Student: Which surface of the target does this nanobody cover?

Tutor: It covers a patch of lysophospholipase-like protein 1 made largely of loops, with some helix and strand, where polar groups lie among hydrophobic side chains. All structures and binding effects here are computed, and none has been checked by experiment.

Student: The target sequence is: MAAPAMQRIVVPPAGKHTASVIFLHGSGDTGQGIRTWIKQVLNQDLSFQHIRLIYPTAPARPYTPMRGSLSNVWFDRYKISNDCPEHTETIDSMCQALTGLIDDEVKNGIKKNRILLGGFSMGGGMAMHLAYRFHQDVAGVFALSSFLNKNSGVYKALKKSEGEIPELFQCHGTADELVLYSWGDETSKMLKSLGVTTTFLSFPNLYHELNKSELEKLHTWILKKLPEDL

The starting nanobody is: EVQLVESGGGLVQTGGSLRLSCTASGSGSFSDEMGWYRQVPGTQYELVAGIMIGGQLKYEDSVKGRFTISRDNAKNTLYLQMNSLKPEDTGMYYCAGFLRGLDDASWGQGTQVTVSS

In silico complex, binder last:
């Protein structure tokens, strides 16, 4: 029996669809939740003339940090820390599922180099795994308040890379007490050392949250990576 | 140390109402992400209602329209208003989430809700 299609919320382009962004929510959230949060912060949707915004919802799964409760999480983890092993089984399974969303955009005529992958918190970590381990031909990656574990499979994959590597747009709040700023900073430095062109923006006094300035800079970066015309 | 203390549980007839409260004590404060979890012994914990990191409300399907989660940050208190209660709502209800200044989830001791037919 085939697995059910992953739920998603779509913000359509205002004009002709020529590019797409897949935006992954944080642990416990949903696609509708992250879209609504972004809309509250910006007072409008994150939207574009030519870009389809896709906000999928992670299927519920047992989540170890919440006593095994069913949670909308992209993958399980042993604890919220960059200093422990990755839960490779659930990460790889989810990369396979999310590849289906990329394939759907390709079937609709969107080349992979016109697709951006990214997310908030766990969603940004998921996007980095998806792009750097399985889809290095995407236009770029963005990660908001996100981290990779010290021995991440992303780093292993990048050491073996011989082609073009999608660039990273990364943001992190200096007051983040759930995903420490130092974890994001370590991730950025390691990816840069492995050949990823990395922009890393720090936001003073920002907790584990989004703000307007961050999302406006993300909007500008998305347009740079996915220009409307040729 | 931060302690989460639930109250407001009890025995109620089908169709009745209860209001659960959860107060954080000590030096920590609620983050933007807190929730109410339910467990029947021997089963996994399940989220009943939550306030997500961005302030969005999330409800288990079976309680939508009947339960309302809210918070009062000045009182460090999370609430669950439970209306139109059914026997299947019976269980131990816990307040839980990731509090500011802590790196692990915090859980209360729970408050029993029993709905009689």
């Amino acid at each position: 029996m085939a697995a059910p299609a992953m739920q998603r919320i779509v913000v359509p382009p205002a004009g002709k669809h020529t590019a797409s962004v897949i935006f992954l929510h944080g642990s416990g959230d949903t696609g509708q939740g992250i879209r609504t949060w972004i809309k509250q912060v910006l007072n409008q949707d994150l939207s574009f003339q030519h870009i389809r915004l896709i906000y999928p919802t992670a299927p519920a799964r047992p989540y170890t940090p919440m006593r095994g409760s069913l949670s909308n999480v992209w993958f399980d983890r042993y604890k919220i820390s960059n200093d422990c092993p990755e839960h490779t089984e659930t990460i790889d399974s989810m990369c396979q599922a999310l590849t289906g969303l990329i394939d759907d955009e390709v079937k609709n005529g969107i080349k992979k180099n016109r697709i951006l992958l990214g997310g908030f918190s766990m969603g940004g970590g998921m996007a980095m795994h998806l792009a750097y381990r399985f889809h290095q031909d995407v236009a770029g990656v963005f990660a908001l308040s996100s981290f990779l574990n010290k021995n991440s499979g992303v780093y292993k994959a990048l050491k073996k890379s011989e082609g073009e590597i999608p660039e990273l747009f990364q943001c992190h709040g200096t007051a983040d007490e759930l995903v420490l700023y130092s974890w994001g900073d370590e991730t950025s430095k390691m990816l840069k050392s492995l050949g990823v062109t990395t922009t890393f923006l720090s936001f003073p006094n920002l907790y584990h949250e989004l703000n307007k300035s961050e999302l406006e800079k993300l909007h500008t970066w998305i347009l740079k990576k996915l220009p409307e015309d040729l | 140390e931060v302690q989460l203390v639930e109250s407001g549980g009890g025995l109620v007839q089908t169709g009745g109402s209860l209001r659960l409260s959860c107060t954080a004590s000590g030096s920590g404060s609620f983050s933007d992400e807190m929730g109410w979890y339910r467990q029947v012994p021997g089963t996994q914990y399940e989220l009943v209602a939550g306030i997500m990191i961005g302030g969005q409300l999330k409800y288990e399907d079976s309680v939508k329209g009947r339960f309302t989660i809210s918070r009062d940050n000045a009182k460090n208190t999370l609430y669950l208003q439970m209306n139109s209660l059914k026997p299947e709502d019976t269980g131990m209800y816990y307040c839980a989430g990731f509090l500011r200044g802590l790196d692990d989830a915090s859980w209360g001791q729970g408050t029993q809700v029993t709905v009689s037919s």

The first step puts glutamine in place of Lys58 in the binder's CDR2 and methionine in place of Arg100 in CDR3. The lysine hydrogen-bonds to the target's Asn72 and Gly28 backbone, while the arginine rests against target Tyr207. What happens?

Tutor: Predicted affinity decreases sharply. Met100 touches target Glu177 and Tyr207, and Gln58 keeps only the Gly28 bond. Glutamine may be too short to bridge both partners.

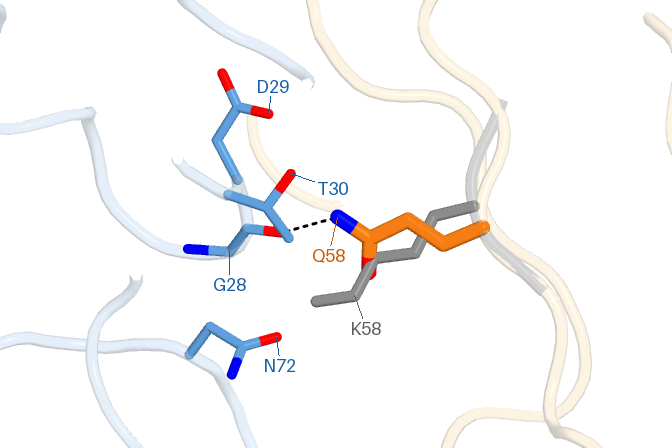
Glutamine in place of Lys58 near target Gly28 and Asn72, with the old side chain gray, the new one orange and target residues blue. These views use one predicted model apiece and draw its polar contacts as dashes; the discussion ignores those that don't recur across predictions.

Student: What about glutamate in place of Asp32 in CDR1 and asparagine in place of Gly101 in CDR3? Asp32 lies near the like-charged target Glu209, and Gly101's backbone bonds to target Glu177.

Tutor: Computed binding is about level, so the starting design remains the parent, the best so far. Glu32 finds no lasting partner and Asn101 only grazes Glu177. Reduced repulsion may offset lost hydrogen bonding.

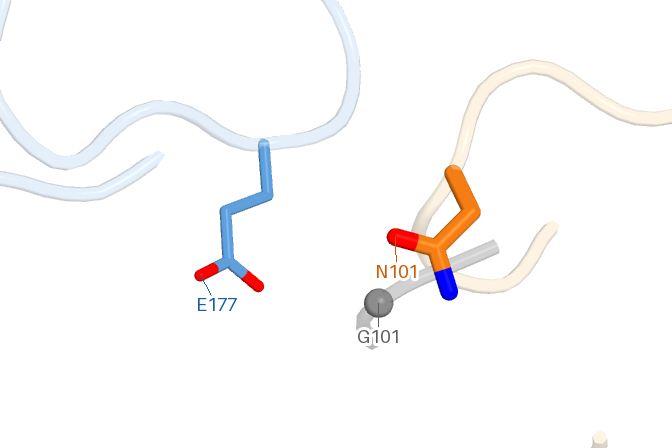
Asparagine in place of Gly101 near target Glu177, with the old binder overlaid on the new pose.

Student: And arginine in place of that same Gly101, with tyrosine in place of CDR3's Ala96, which brushes target Met66?

Tutor: That ranks far worse. No reliable binding arrangement emerges, so contacts cannot explain why.

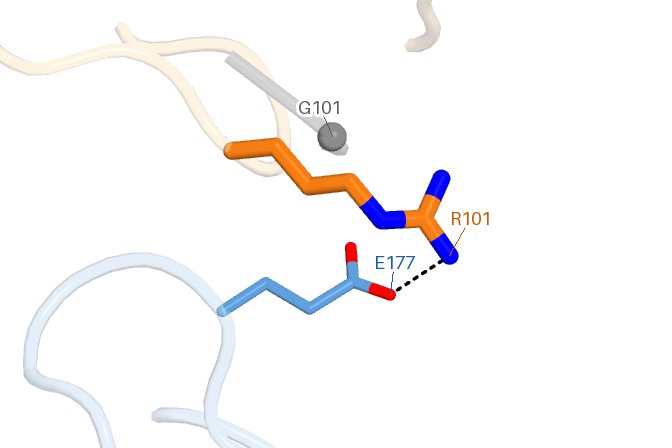
Arginine in place of Gly101, shown with target Glu177.

Student: Next comes serine in place of Gly54 in CDR2 and proline in place of Arg100. The glycine skims target Trp37 and Gln40, and the arginine meets target Tyr207.

Tutor: Predicted affinity increases, and both substitutions enter the parent. Ser54 hydrogen-bonds to target Asp29 and nestles against Gly33 and Trp37, while Pro100 contacts target Glu177. Binder Gln56 also gains a bond to target Thr30. A small hydroxyl plausibly suits this spot beside a carboxylate, though proline may contribute too.

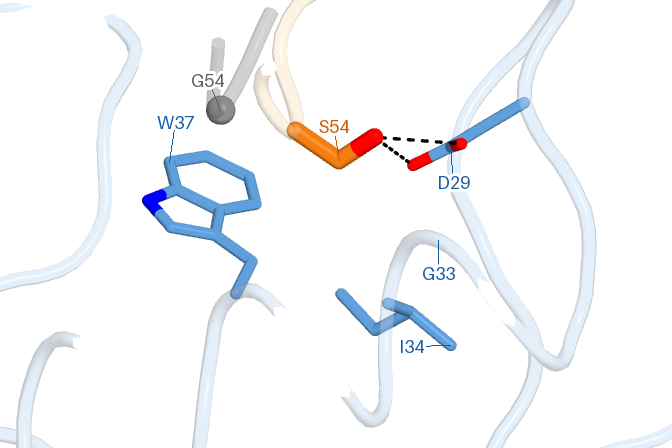
Serine in place of Gly54 among target Asp29, Gly33 and Trp37.

Student: What about tyrosine in place of that Ser54, plus tyrosine in place of Ala105? This CDR3 alanine touches target Met66 and shares a backbone bond with target Pro65.

Tutor: Computed binding goes down steeply. Tyr54 still bonds to Asp29, but binder Gln56 loses target Thr30 and Gly33. Tyr105 reaches target Ile80 but lacks the Pro65 bond. The rings may push neighboring contacts apart.

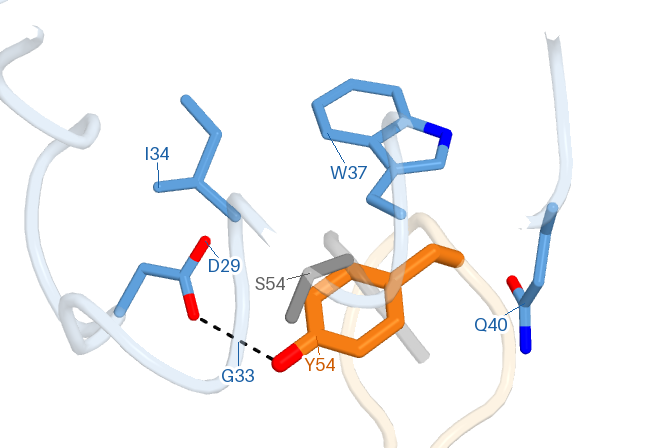
Tyrosine in place of Ser54 near target Asp29, Gly33 and Trp37.

Student: Suppose we have aspartate in place of CDR1's Glu33, which grazes target Ser27 and Gly28, and threonine in place of Lys58, the bridge between target Gly28 and Asn72?

Tutor: It is a much poorer predicted binder. Asp33 hardly reaches Ser27, and Thr58 holds no stable contact. Losing lysine's long reach and hydrogen bonds is a likely cause.

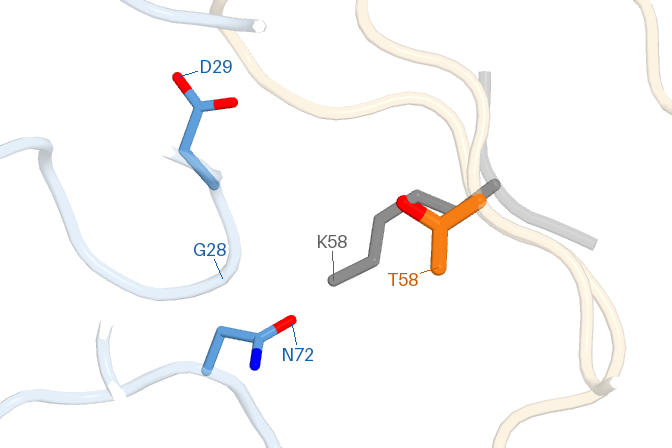
Threonine in place of Lys58 near target Gly28, Asp29 and Asn72.

Student: And aspartate in place of Glu33 with serine in place of Gln56? That CDR2 glutamine bonds to target Thr30 and lies against target Gly33.

Tutor: The ranking hardly moves, and the parent stays. Asp33 remains peripheral, while Ser56 bonds to target Asp29, perhaps an even trade. This points toward Thr58 as the previous step's problem.

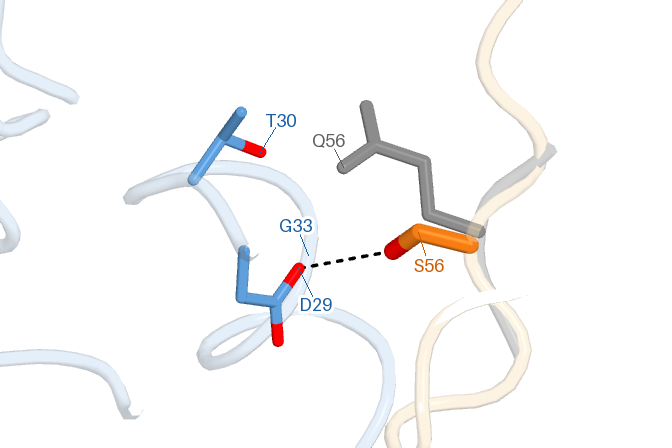
Serine in place of Gln56 near target Asp29, Thr30 and Gly33.

Student: In CDR3, how about tyrosine in place of Asp103 and glutamate in place of Asp104? Asp103 touches target Lys79 and pairs backbones with Ile80. Asp104 brushes target Pro65, Tyr78 and Lys79.

Tutor: The pair is predicted to improve binding and is carried forward. Tyr103 keeps the backbone bond and spreads over target Lys79, Ile80, Ser81 and Trp183, while the longer Glu104 settles against Pro65. Closer packing with the backbone bond intact may explain it, but neither substitution is isolated.

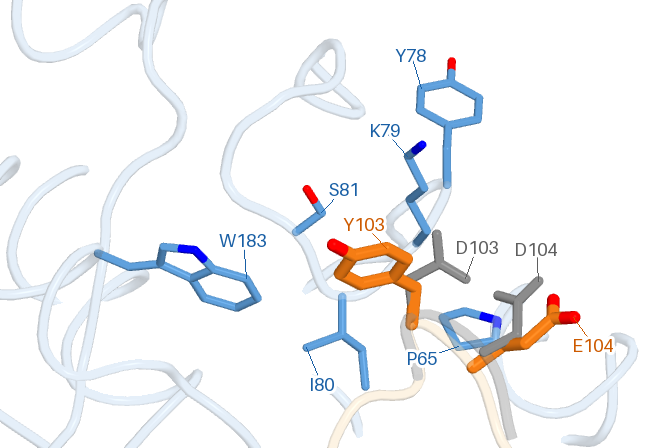
Tyrosine and glutamate in place of Asp103 and Asp104, near target Pro65, Lys79, Ile80 and Trp183.

Student: What of glutamine in place of the loosely engaged Glu33 and tyrosine in place of Ile53? This CDR2 isoleucine sits against target Trp37, Phe120 and His208.

Tutor: Predicted affinity decreases. Gln33 only skims target Ser27. Tyr53 trades Phe120 for target Leu178, and binder Met52 loses its packing. The ring may fit this aromatic cluster less well than isoleucine.

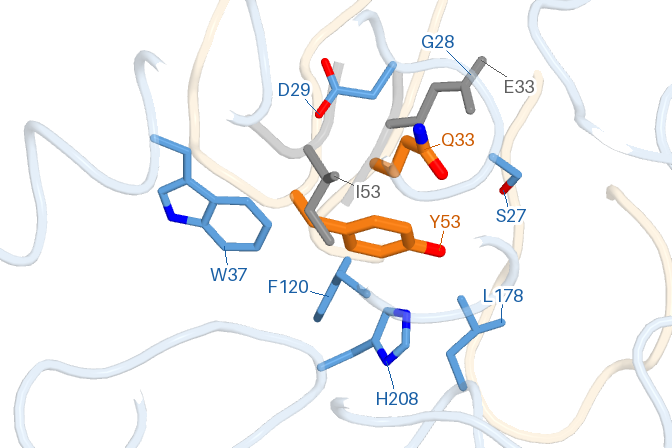
Tyrosine and glutamine in place of Ile53 and Glu33, near target Ser27, Trp37, Phe120 and His208.

Student: Then tyrosine in place of Met52, which lies in CDR2 against target Gly28 and Asp29, and threonine in place of Tyr103, with its reach to target Ser81 and Trp183?

Tutor: This ranks worse. Tyr52 keeps only Gly28, Thr103 gives up Ser81 and Trp183, and binder Ile53 loses target Phe120. Thinner packing in either loop could be responsible.

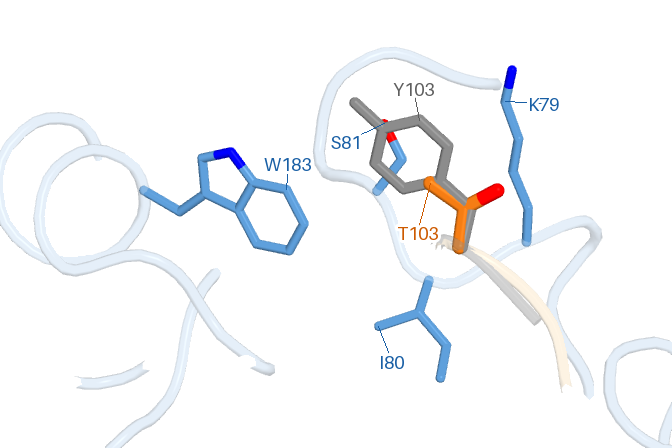
Threonine in place of Tyr103 near target Lys79, Ile80, Ser81 and Trp183.

Student: How about valine in place of Ile53, at the target's aromatic cluster, and phenylalanine in place of Tyr103, along its Ile80 loop?

Tutor: Computed binding goes down. The shorter Val53 misses target His208. Phe103 retains only target Trp183, losing the backbone bond, and binder Glu104 leaves target Pro65. Even conservative changes can apparently unsettle a loop.

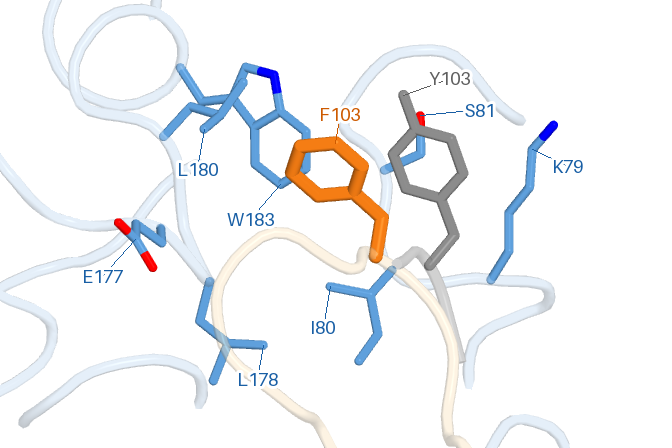
Phenylalanine in place of Tyr103 near target Lys79, Ile80 and Trp183.

Student: And phenylalanine in place of Tyr103 with threonine in place of Ser54, the partner of target Asp29?

Tutor: Predicted affinity decreases greatly. Phe103 again holds only target Trp183, and Thr54 touches target Trp37 without bonding to Asp29. Threonine's extra methyl may misalign its hydroxyl.

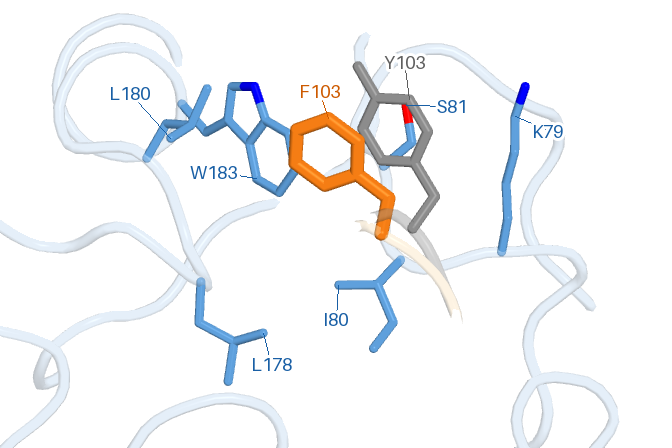
Phenylalanine in place of Tyr103, shown with target Ile80, Ser81 and Trp183.

Student: What about glutamine in place of the bridging Lys58 and methionine in place of Phe98? That CDR3 ring contacts target Tyr63, Pro65, Met66 and Ile80.

Tutor: They are predicted to impair binding. Gln58 makes only glancing contacts, and Met98 keeps just Ile80. A flexible chain probably covers this hydrophobic patch less well, although losing lysine could account for the decline.

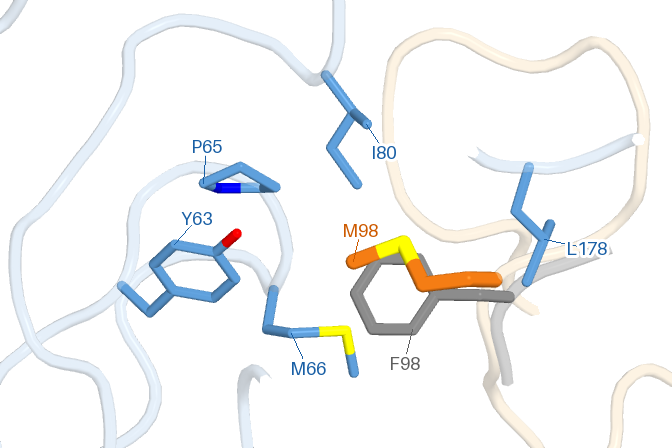
Methionine in place of Phe98 near target Tyr63, Pro65, Met66 and Ile80.

Student: Next is asparagine in place of Glu33 and proline in place of Tyr103. The glutamate brushes target Ser27, Gly28 and Met66, while the tyrosine covers target Lys79 through Ser81 and Trp183.

Tutor: This is a better predicted binder and becomes the parent. Asn33 hydrogen-bonds to the Ser27 backbone. Pro103 touches less, but preserves the Lys79 contact and Ile80 backbone bond. The new bond, a stiffer CDR3, or both may outweigh the lost packing.

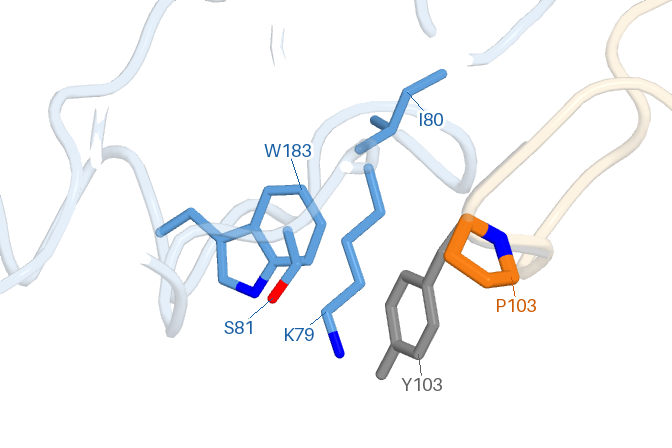
Proline in place of Tyr103 near target Lys79, Ile80, Ser81 and Trp183.

Student: What follows from phenylalanine in place of Ser54 and serine in place of Lys58? The old residues bond to target Asp29, and to target Gly28 and Asn72, respectively.

Tutor: The design ranks far worse. Phe54 leans on target Trp37 and Glu209, and Ser58 has no persistent partner. The ring probably cannot repay those missing hydrogen bonds.

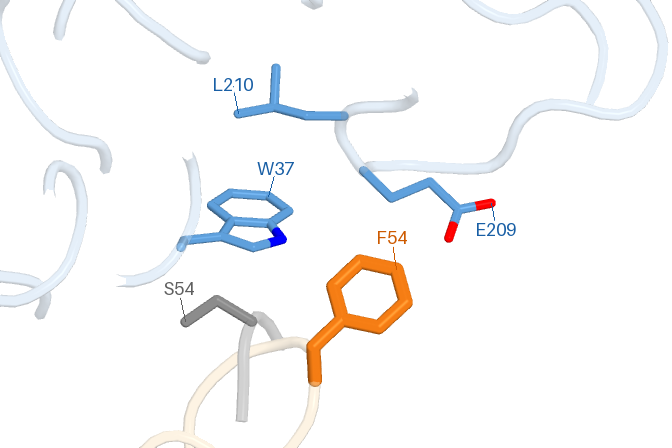
Phenylalanine in place of Ser54 near target Trp37 and Glu209, with the old binder overlaid on the new pose.

Student: And threonine in place of Ile53, at the aromatic cluster, with lysine in place of Pro103, beside target Lys79 and Ile80?

Tutor: Computed binding goes down. Thr53 retains only target Trp37, and Lys103 loses the backbone bond. Threonine may be too small and polar, and Lys79 may repel the new lysine.

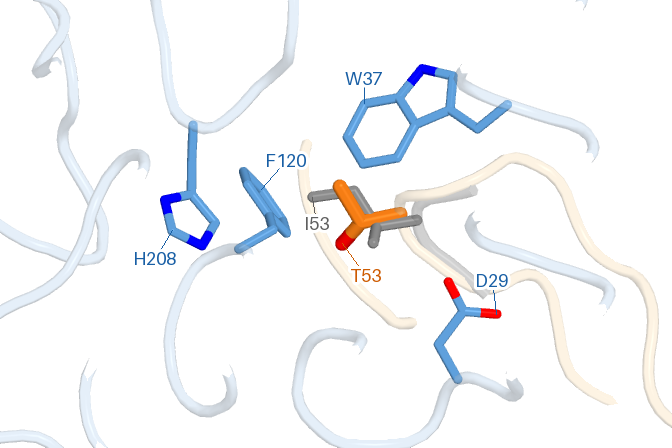
Threonine in place of Ile53 near target Trp37, Phe120 and His208.

Student: How about phenylalanine in place of Leu99 and asparagine in place of Leu102? These CDR3 leucines graze target Leu178 and Ile80, respectively.

Tutor: Predicted affinity is essentially unchanged, and neither is kept. Phe99 still only grazes Leu178, and Asn102 has no steady partner. Binder Gly101 loses its bond to target Glu177, but both side chains seem peripheral.

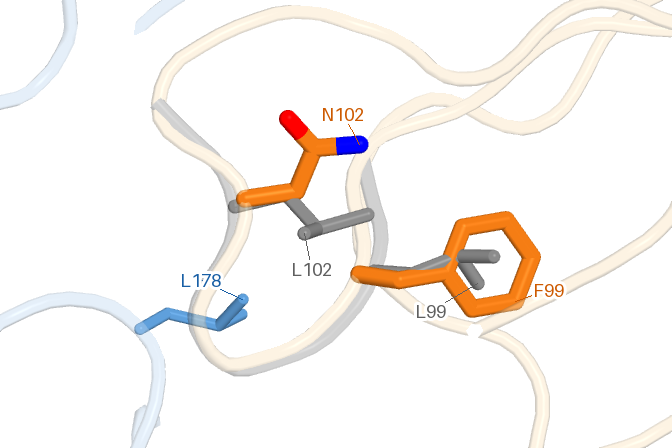
Phenylalanine and asparagine in place of Leu99 and Leu102, shown with target Leu178.

Student: Which design is best overall?

Tutor: The one carrying Asn33, Ser54, Pro100, Pro103 and Glu104, a far better predicted binder than the start: EVQLVESGGGLVQTGGSLRLSCTASGSGSFSDNMGWYRQVPGTQYELVAGIMISGQLKYEDSVKGRFTISRDNAKNTLYLQMNSLKPEDTGMYYCAGFLPGLPEASWGQGTQVTVSS

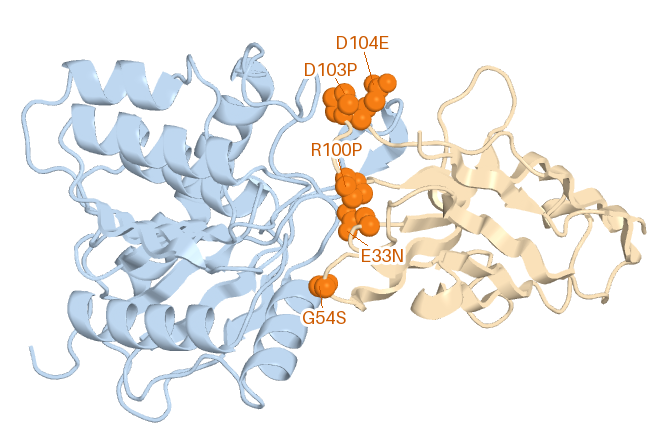
The final complex, with the target pale blue, the binder pale orange and side chains that differ from the start as orange spheres.

Student: So what does this target want from a binder?

Tutor: In CDR2, the predictions favor hydrophobic Ile53 against the target's aromatic cluster, small Ser54 bonding to target Asp29, and long Lys58 bridging target Gly28 and Asn72. In CDR1, they favor a short amide, Asn33, at the target's Ser27 backbone.

In CDR3, they favor aromatic Phe98 on the hydrophobic patch, Pro100 beside target Glu177, Glu104 against target Pro65, and backbone bonds from Pro103 and Ala105 to target Ile80 and Pro65. The binder's framework residues Tyr37, Tyr45 and Trp107, never varied, cover the target around Met66 and Arg67.

Because substitutions come in pairs, individual preferences are inferences. Still, the predictions argue against shortening Lys58, enlarging Ser54, resizing Ile53, or gaining side-chain bulk at the expense of CDR3's backbone bonds to Ile80 and Pro65.